# Reshaping a minibinder against RuvC

A phenylalanine on one of the target's helices offers its aromatic ring as a broad, oily surface, and the starting binder gathers an isoleucine, a proline and a tyrosine around it. The target is crossover junction endodeoxyribonuclease RuvC, an enzyme that cuts Holliday junctions in DNA.

Target sequence: MSKSSEKSVLKSERIILGIDPGTTIMGFGLIKVENKKMSFIQMNELQLSKYKDHYVKLKLIFERTIELIDNYHPDEIAIEAPFFGKNVQSMLKLGRAQGVAMAAGLSREVPITEYLPKKIKMAITGNGNASKEQVARMLQSQLNIGKLPKNLDATDGLAAAVCHFYNSGKTEIGKSYTGWDAFVKQNPKKIR

Starting minibinder, 86 residues long: QRKGVIEKYIQKLSPEDQKIARKIMEELKKSKTKEERKEILKKHISKDPDNHKMIDELAAAIPEEYQKEQAAAIAIILLKYLKKLR

Computed backbone of the complex, before any changes:
Amino acid sequence: MSKSSEKSVLKSERIILGIDPGTTIMGFGLIKVENKKMSFIQMNELQLSKYKDHYVKLKLIFERTIELIDNYHPDEIAIEAPFFGKNVQSMLKLGRAQGVAMAAGLSREVPITEYLPKKIKMAITGNGNASKEQVARMLQSQLNIGKLPKNLDATDGLAAAVCHFYNSGKTEIGKSYTGWDAFVKQNPKKIR
Amino acid sequence: QRKGVIEKYIQKLSPEDQKIARKIMEELKKSKTKEERKEILKKHISKDPDNHKMIDELAAAIPEEYQKEQAAAIAIILLKYLKKLR
């Protein structure tokens, strides 16, 4: 069995890293998917509110994302995309944080799928307007997590990973040729 | 040529943006400094000063030991993302 474990990683076992990039708090979580079942690996957050310099925050987001990839070797990354509301300056700051996290993932050649907040909430709870507490409790149940952290921002990254598990990368951020959807369909089952 | 994650991202772009992304990648291969790479990005991605500031911030956030390929990944994401914001 040990000699075939690399074969299993390509076909039956994979790790999904979920990221909620923000300039105040960056949430992240990891799940393992084996035989169409998900299990919890970890979740945490990076506190950024204490740094005044936006450049420092972006550097820390990039470095933490690289560290997570290098330590856990995720096969896929799910990122929460910014909600495009009316506050342009807030959206630009969130876009930079997302951009830096995505650049880190692409620098390690890890496939990335973006999910809108409503999509994540819908995938986990069946309600696109679910509260953070409702999402966290559903994650706790679905992954058999013993205790939720006091700071539920840590669950935001985990939520993205679980959403990806359910949805197989059907995010509609920007115009796309659905190449990622086709790639995932064609490769996880038929190549391995 | 080898098909990686970055190449698959380029294939998702419009034909026009694919040409821009590939020109950026070729120029980045010849670049020697962080400053050269920033100017390549600014030249091809946007004339808007606010987008130049964003490029400067992203370039400053990425440690210099990360290679030209990482700058190419940044360029591709920025090109896709900036179109979404326009």

That phenylalanine is RuvC's Phe62. The binder meets it near the loop between its fourth and fifth helices, lays both helices along the target, and reaches the strand around RuvC's Ile112 with its first helix. All structures and binding effects here come from computation, so experiments could tell a different story. Each mutant is made from the running best binder and compared with it.

1. Q70G/I77M leaves predicted binding about the same. The binder's Gln70 rests against the target's Ser107, which glycine only grazes. Ile77, also on the fifth helix, reaches RuvC's Gly99, Met102 and Leu106, while methionine keeps only Gly99. The binder shifts and its Val5 picks up the target's Leu106, perhaps offsetting those losses. The starting design remains the running best.

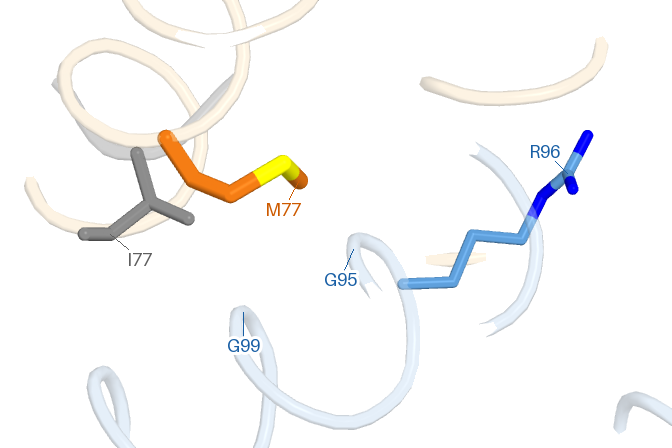
I77M near RuvC's Gly95, Arg96 and Gly99, with the old binder laid onto the new pose; the old side chain is gray, the new one orange and the target's residues blue. Throughout, dashed lines are the polar contacts of just the one model drawn; a bond that most other predictions lack is treated as absent in the text.

2. With S14R/N51F, the modelled interface improves. Binder position 14 lies in a loop and makes no lasting contact as serine or arginine. On the fourth helix, Asn51 has no steady partner, but phenylalanine there reaches the target's Leu92, and the binder's Tyr81 gains contact with RuvC's Met91. New hydrophobic packing is the likely explanation, although the edits are not tested separately. Both carry forward.

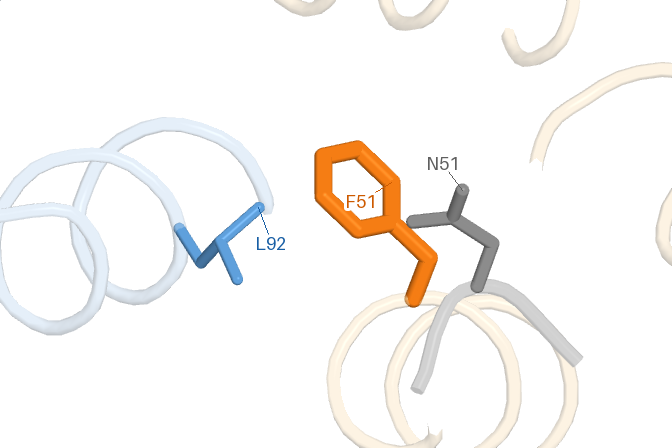
N51F beside the target's Leu92.

3. F51Y/Y81Q weakens predicted binding. Tyrosine at binder position 51 only brushes the target's Leu92, where phenylalanine sits snugly. Glutamine at 81 stays against RuvC's Met91 but lacks the tyrosine's contact with Gly95 and hydrogen bond to Gln98. Both edits add polarity near hydrophobic side chains, and either could be responsible. Neither is kept.

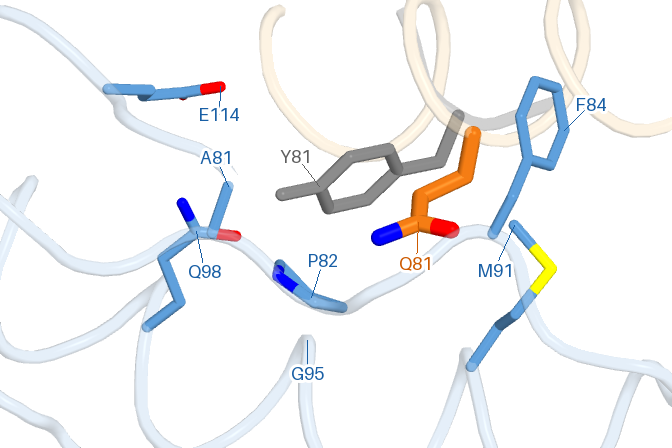
Y81Q among target residues including Phe84, Met91, Gly95 and Gln98.

4. Predicted binding is far weaker for E57N/P63I. In the running best, the binder's Glu57 forms a salt bridge with the target's Arg96, and its Pro63 lies against RuvC's Phe62. The mutant removes both a complementary charge and a rigid loop residue. It cannot be placed reliably on the target, so there are no new contacts to interpret, and it is dropped.

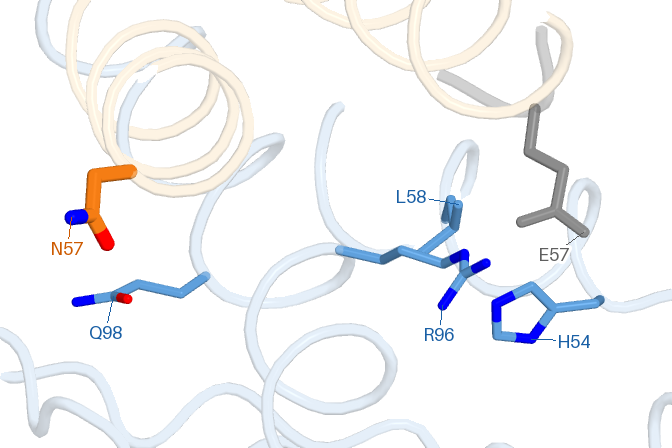
E57N laid onto the earlier design's pose, with RuvC's His54, Leu58, Arg96 and Gln98.

5. R2D makes no appreciable difference to the modelled interface. Arginine and aspartate alike only skim the target's Glu109 from the binder's N-terminal loop. Reversing a charge beside a glutamate could matter in a close contact, but this one is probably too loose. The binder keeps Arg2.

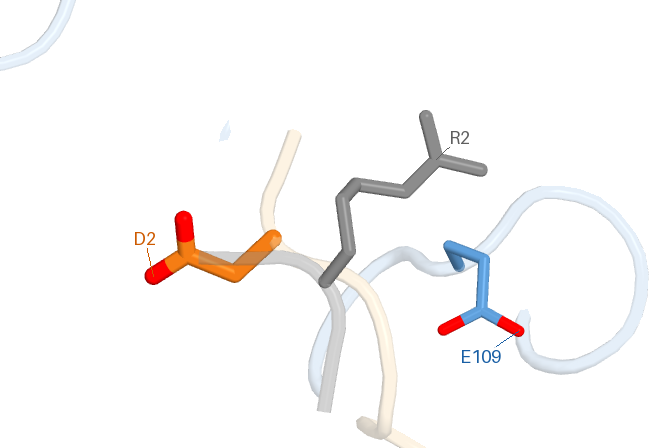
R2D next to the target's Glu109.

6. Under D50S/M54Q, the modelled interface deteriorates. The binder's Ser50 gains a hydrogen bond to RuvC's Gln89, which aspartate hardly reaches. At position 54, glutamine keeps methionine's contact with the target's Arg96 but trades Gly95 for Leu92, and the binder's Tyr81 loses the target's Met91. One new hydrogen bond may not repay the loss of a hydrophobic side chain. The running best stands.

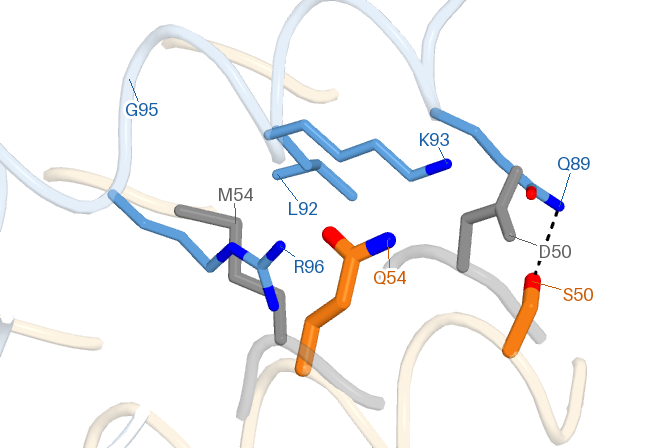
D50S and M54Q with RuvC's Gln89, Leu92, Lys93, Gly95 and Arg96.

7. P63L makes predicted binding much weaker. The binder's Pro63 sits against the target's Phe62, and with leucine in its place no dependable bound arrangement emerges. This single edit shows that being hydrophobic is not enough here. Proline's ring restricts the backbone and plausibly sets the turn between the two binding helices, so its loss could also explain mutant 4. Proline stays.

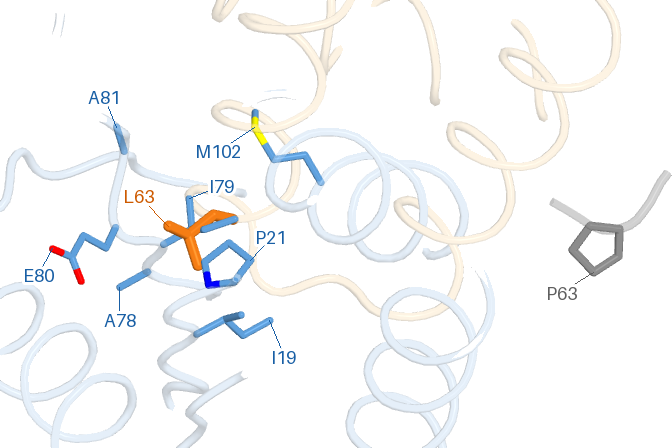
P63L laid onto the earlier design's pose, with target residues including Ile19, Pro21, Ile79 and Met102.

8. E69I/K80N gives stronger predicted binding. Isoleucine at binder position 69 touches the target's Ser107 as glutamate does, but without a charge. At 80, lysine's salt bridge to RuvC's Glu114 becomes a hydrogen bond from asparagine, and the binder's Lys84 takes up the salt bridge. Its Tyr81 also gains a hydrogen bond to the target's Gly95 backbone. This rearranged polar network may help, though the pair alone cannot assign credit. Both edits join the running best.

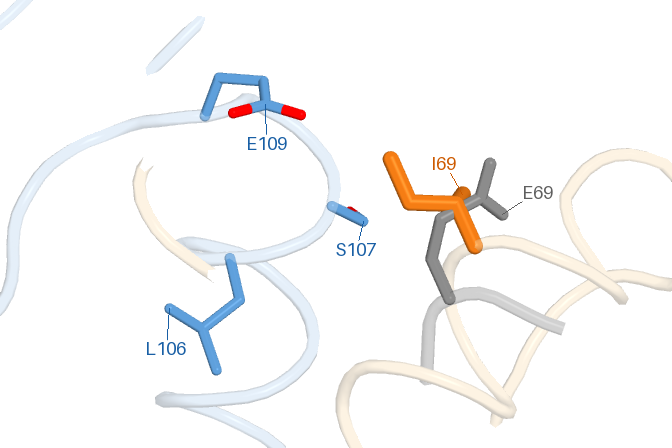
E69I near RuvC's Leu106, Ser107 and Glu109.

9. For K8V/P63V, the modelled interface deteriorates sharply. The binder's Lys8 has no steady partner to lose, whereas its Pro63 again gives up its place on the target's Phe62, and the mutant finds no convincing placement. An effect of K8V cannot be excluded, but isoleucine, leucine and valine at 63 now all accompany the same result, which points to the proline. Both edits are discarded.

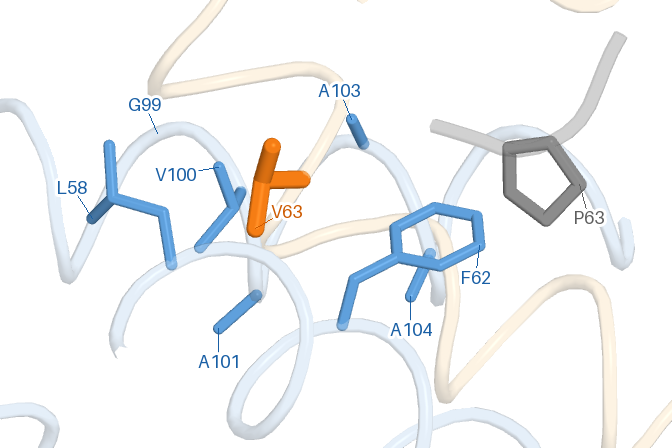
P63V laid onto the earlier design's pose, with target residues including Leu58, Phe62, Val100 and Ala103.

10. Q70T/A73Q results in weaker predicted binding. The binder's Gln70 lies against RuvC's Phe62 and Ser107, and threonine holds neither. Its Ala73 fits against the target's Ala103 and Leu106, while glutamine retains only Leu106. The binder's Tyr9 and Ile69 also lose packing with the target's Ile112 and Ser107, respectively. A longer side chain at 73 may push the helix away, though the threonine could contribute. Neither edit is retained.

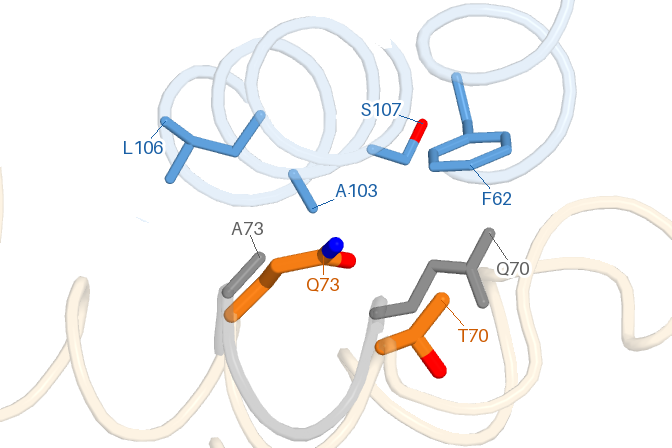
Q70T and A73Q facing RuvC's Phe62, Ala103, Leu106 and Ser107.

11. Q70G, this time alone, improves the modelled interface. Glycine gives up glutamine's packing on the target's Phe62 and Ser107, leaving a faint touch on the serine, while the binder's Tyr81 gains a hydrogen bond to RuvC's Gly99 backbone. Removing the side chain may let the fifth helix settle better. In mutant 1, I77M or the different surrounding sequence may have masked the benefit. Gly70 carries forward.

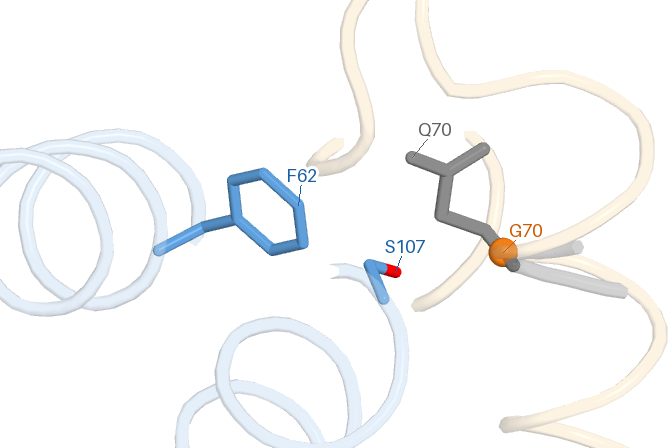
Q70G beside the target's Phe62 and Ser107.

12. With the reversal N80K, predicted binding is weaker. Lysine restores a salt bridge to the target's Glu114 in place of asparagine's hydrogen bond. However, the binder's Ile77 loses RuvC's Ala103 and Leu106, and the binder's Leu58 loses RuvC's Val100. The shorter residue seems to permit better packing elsewhere, which suggests that K80N contributes to mutant 8. Asn80 stays.

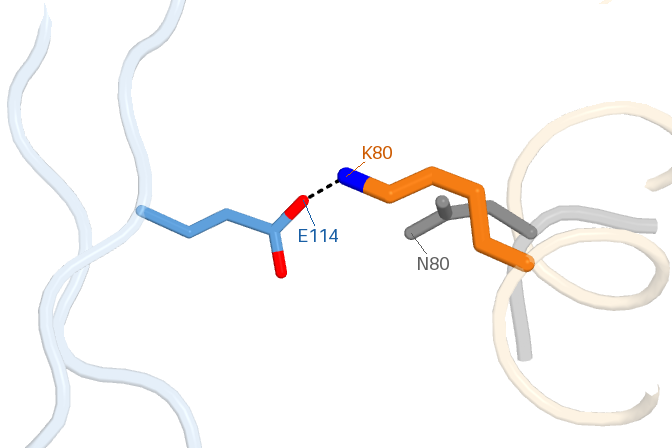
N80K with the target's Glu114.

13. Y81Q/K84I weakens predicted binding greatly. The binder's Tyr81 nestles among RuvC's Phe84, Met91, Gly95 and Gln98, with hydrogen bonds to Gln98 and the backbones of Gly95 and Gly99. Glutamine merely brushes Met91 and Gln98. Isoleucine at binder position 84 keeps the target's Phe84 but cannot replace lysine's salt bridge to Glu114, and the binder's tail lets go of RuvC's Lys86. Both mutants containing Y81Q fare worse, implicating the tyrosine without isolating it. The running best is unchanged.

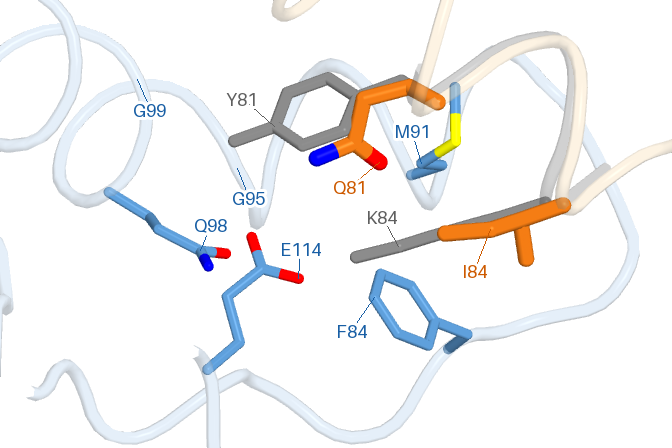
Y81Q and K84I among RuvC's Phe84, Met91, Gly95, Gln98, Gly99 and Glu114.

14. I69Y/A73M causes a large deterioration in the modelled interface. Locally the partners are the same: the target's Ser107 for binder position 69, and its Ala103 and Leu106 for 73. Farther away, the binder's Val5 loses RuvC's Val110 and Pro111, and the binder's Tyr66 loses RuvC's Ile66. The bulkier pair may act as a wedge, consistent with the enlargement of Ala73 in mutant 10. Both edits are left behind.

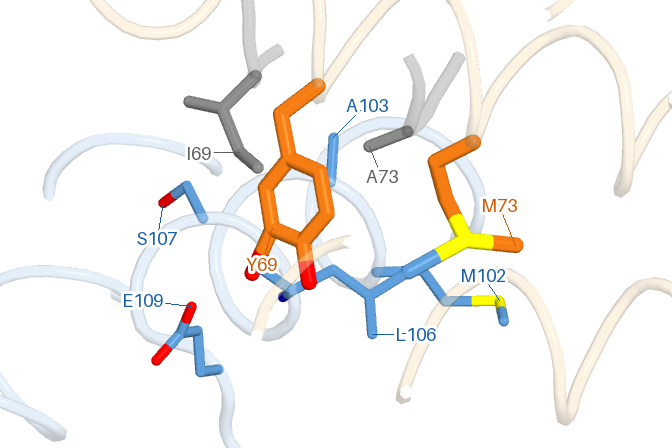
I69Y and A73M with the target's Met102, Ala103, Leu106, Ser107 and Glu109.

15. After R86Q, predicted binding is essentially unchanged. The binder's last residue makes a backbone hydrogen bond with the target's Lys86 as either arginine or glutamine, which is probably why the side chain matters little. The running best keeps Arg86.

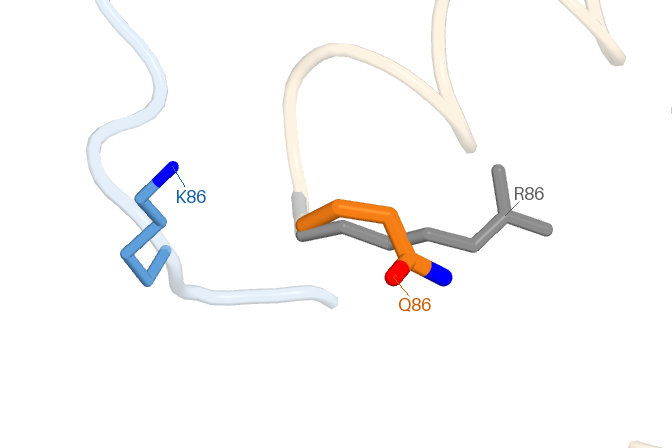
R86Q next to the target's Lys86.

16. Y9F/L58S leaves predicted binding far weaker. The binder's Tyr9 lies against RuvC's Met102, Leu106 and Ile112 and hydrogen bonds to the Ile112 backbone. Phenylalanine lacks the hydroxyl and ends up at the target's Gln89 and Lys93 as the binder shifts. Serine at binder position 58 keeps the target's Arg96 but exchanges Val100 for Tyr55. New contacts, including a salt bridge from the binder's Asp17 to Arg96, apparently fail to compensate, and its Val5 leaves RuvC's Glu109, Val110 and Pro111. Either edit could trigger the move, and neither is kept.

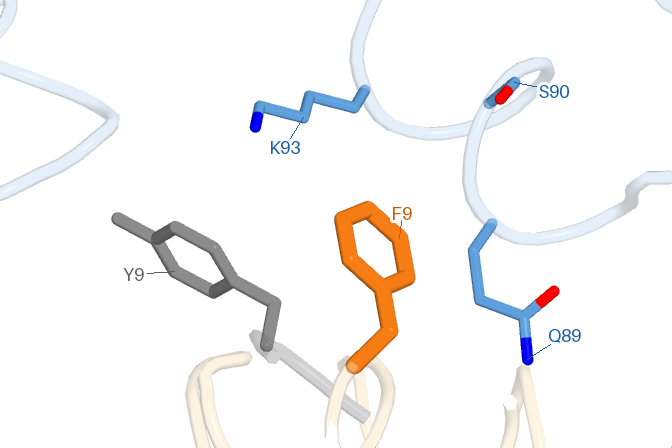
Y9F with RuvC's Gln89, Ser90 and Lys93, the old binder laid onto the new pose.

17. With I6V/Y9R, the modelled interface holds about level. Binder position 6 only grazes the target in either form. Arginine at 9 packs less widely than tyrosine, but keeps RuvC's Leu106 and the hydrogen bond to the Ile112 backbone, and adds a salt bridge to Glu114. The binder's Leu58 loses the target's Val100. Gains and losses seem to cancel, so the binder retains Ile6 and Tyr9.

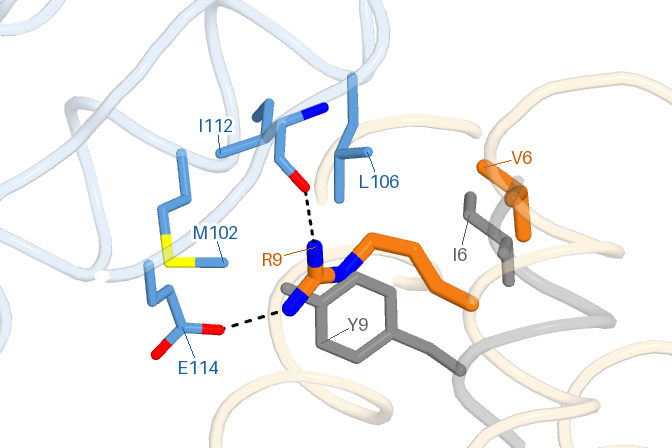
I6V and Y9R near the target's Met102, Leu106, Ile112 and Glu114.

18. R14S/A60D strengthens predicted binding. Binder position 14 returns to serine, still without a steady partner. Aspartate at 60 lies against the target's Tyr55 as alanine does, though a backbone hydrogen bond to that residue disappears, and the binder's Tyr9 loses RuvC's Met102. The contacts do not explain the gain. Both edits are kept.

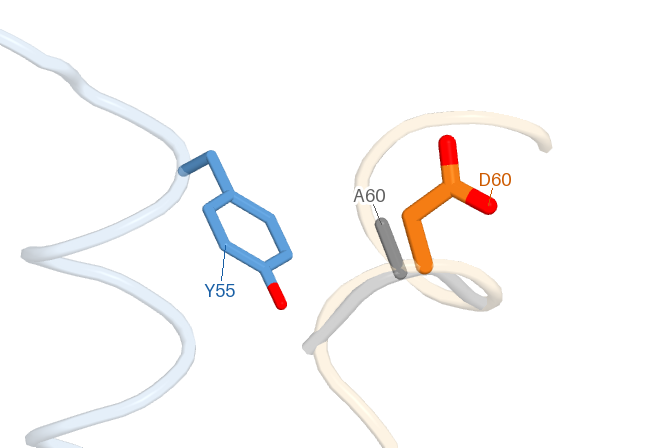
A60D beside the target's Tyr55.

Mutant 18 is the best design overall, with far stronger predicted binding than the start. It differs from the starting sequence by N51F/A60D/E69I/Q70G/K80N.

Final sequence: QRKGVIEKYIQKLSPEDQKIARKIMEELKKSKTKEERKEILKKHISKDPDFHKMIDELADAIPEEYQKIGAAAIAIILLNYLKKLR

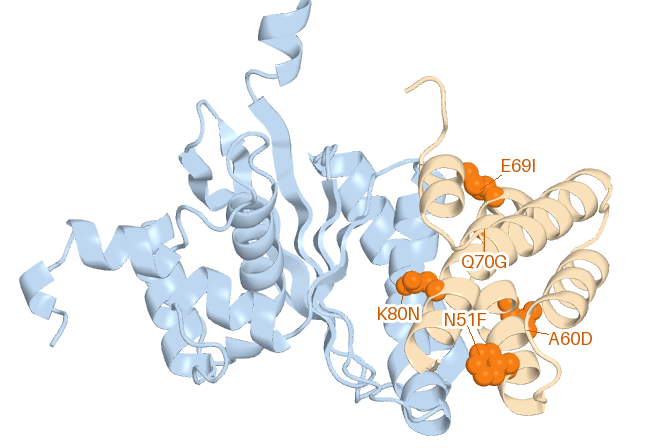
The whole final complex, with the target in pale blue, the binder in pale orange and the side chains that differ from the start as orange spheres.

What does RuvC want from a binder? The predictions favor a proline at binder position 63, joined by Ile62 and Tyr66 around the target's Phe62. Where the fifth helix passes RuvC's Ala103, Leu106 and Ser107, they favor small residues, Gly70 and Ala73, between the hydrophobic Ile69 and Ile77. Farther along, the preferred designs have Tyr81 supplying both a ring and hydrogen bonds near the target's Gly95 and Gln98, while a short, neutral Asn80 and a positive Lys84 share the target's Glu114.

On the binder's fourth helix, the favored pattern is hydrophobic Phe51, Met54 and Leu58 along RuvC's stretch from Val88 to Val100, with Glu57 pairing with the target's Arg96 and Asp60 resting on its Tyr55. On the first helix, Val5 covers the target's loop from Glu109 to Pro111, and position 9 appears to need a long hydrogen bond donor, tyrosine or arginine, for the target's Ile112 backbone.

The predictions argue against replacing the binder's Pro63 or restoring lysine at 80, each tested alone. With less certainty, because the edits come in pairs, they also argue against adding bulk at 73, removing the ring at 81, and making the fourth helix's hydrophobic residues polar.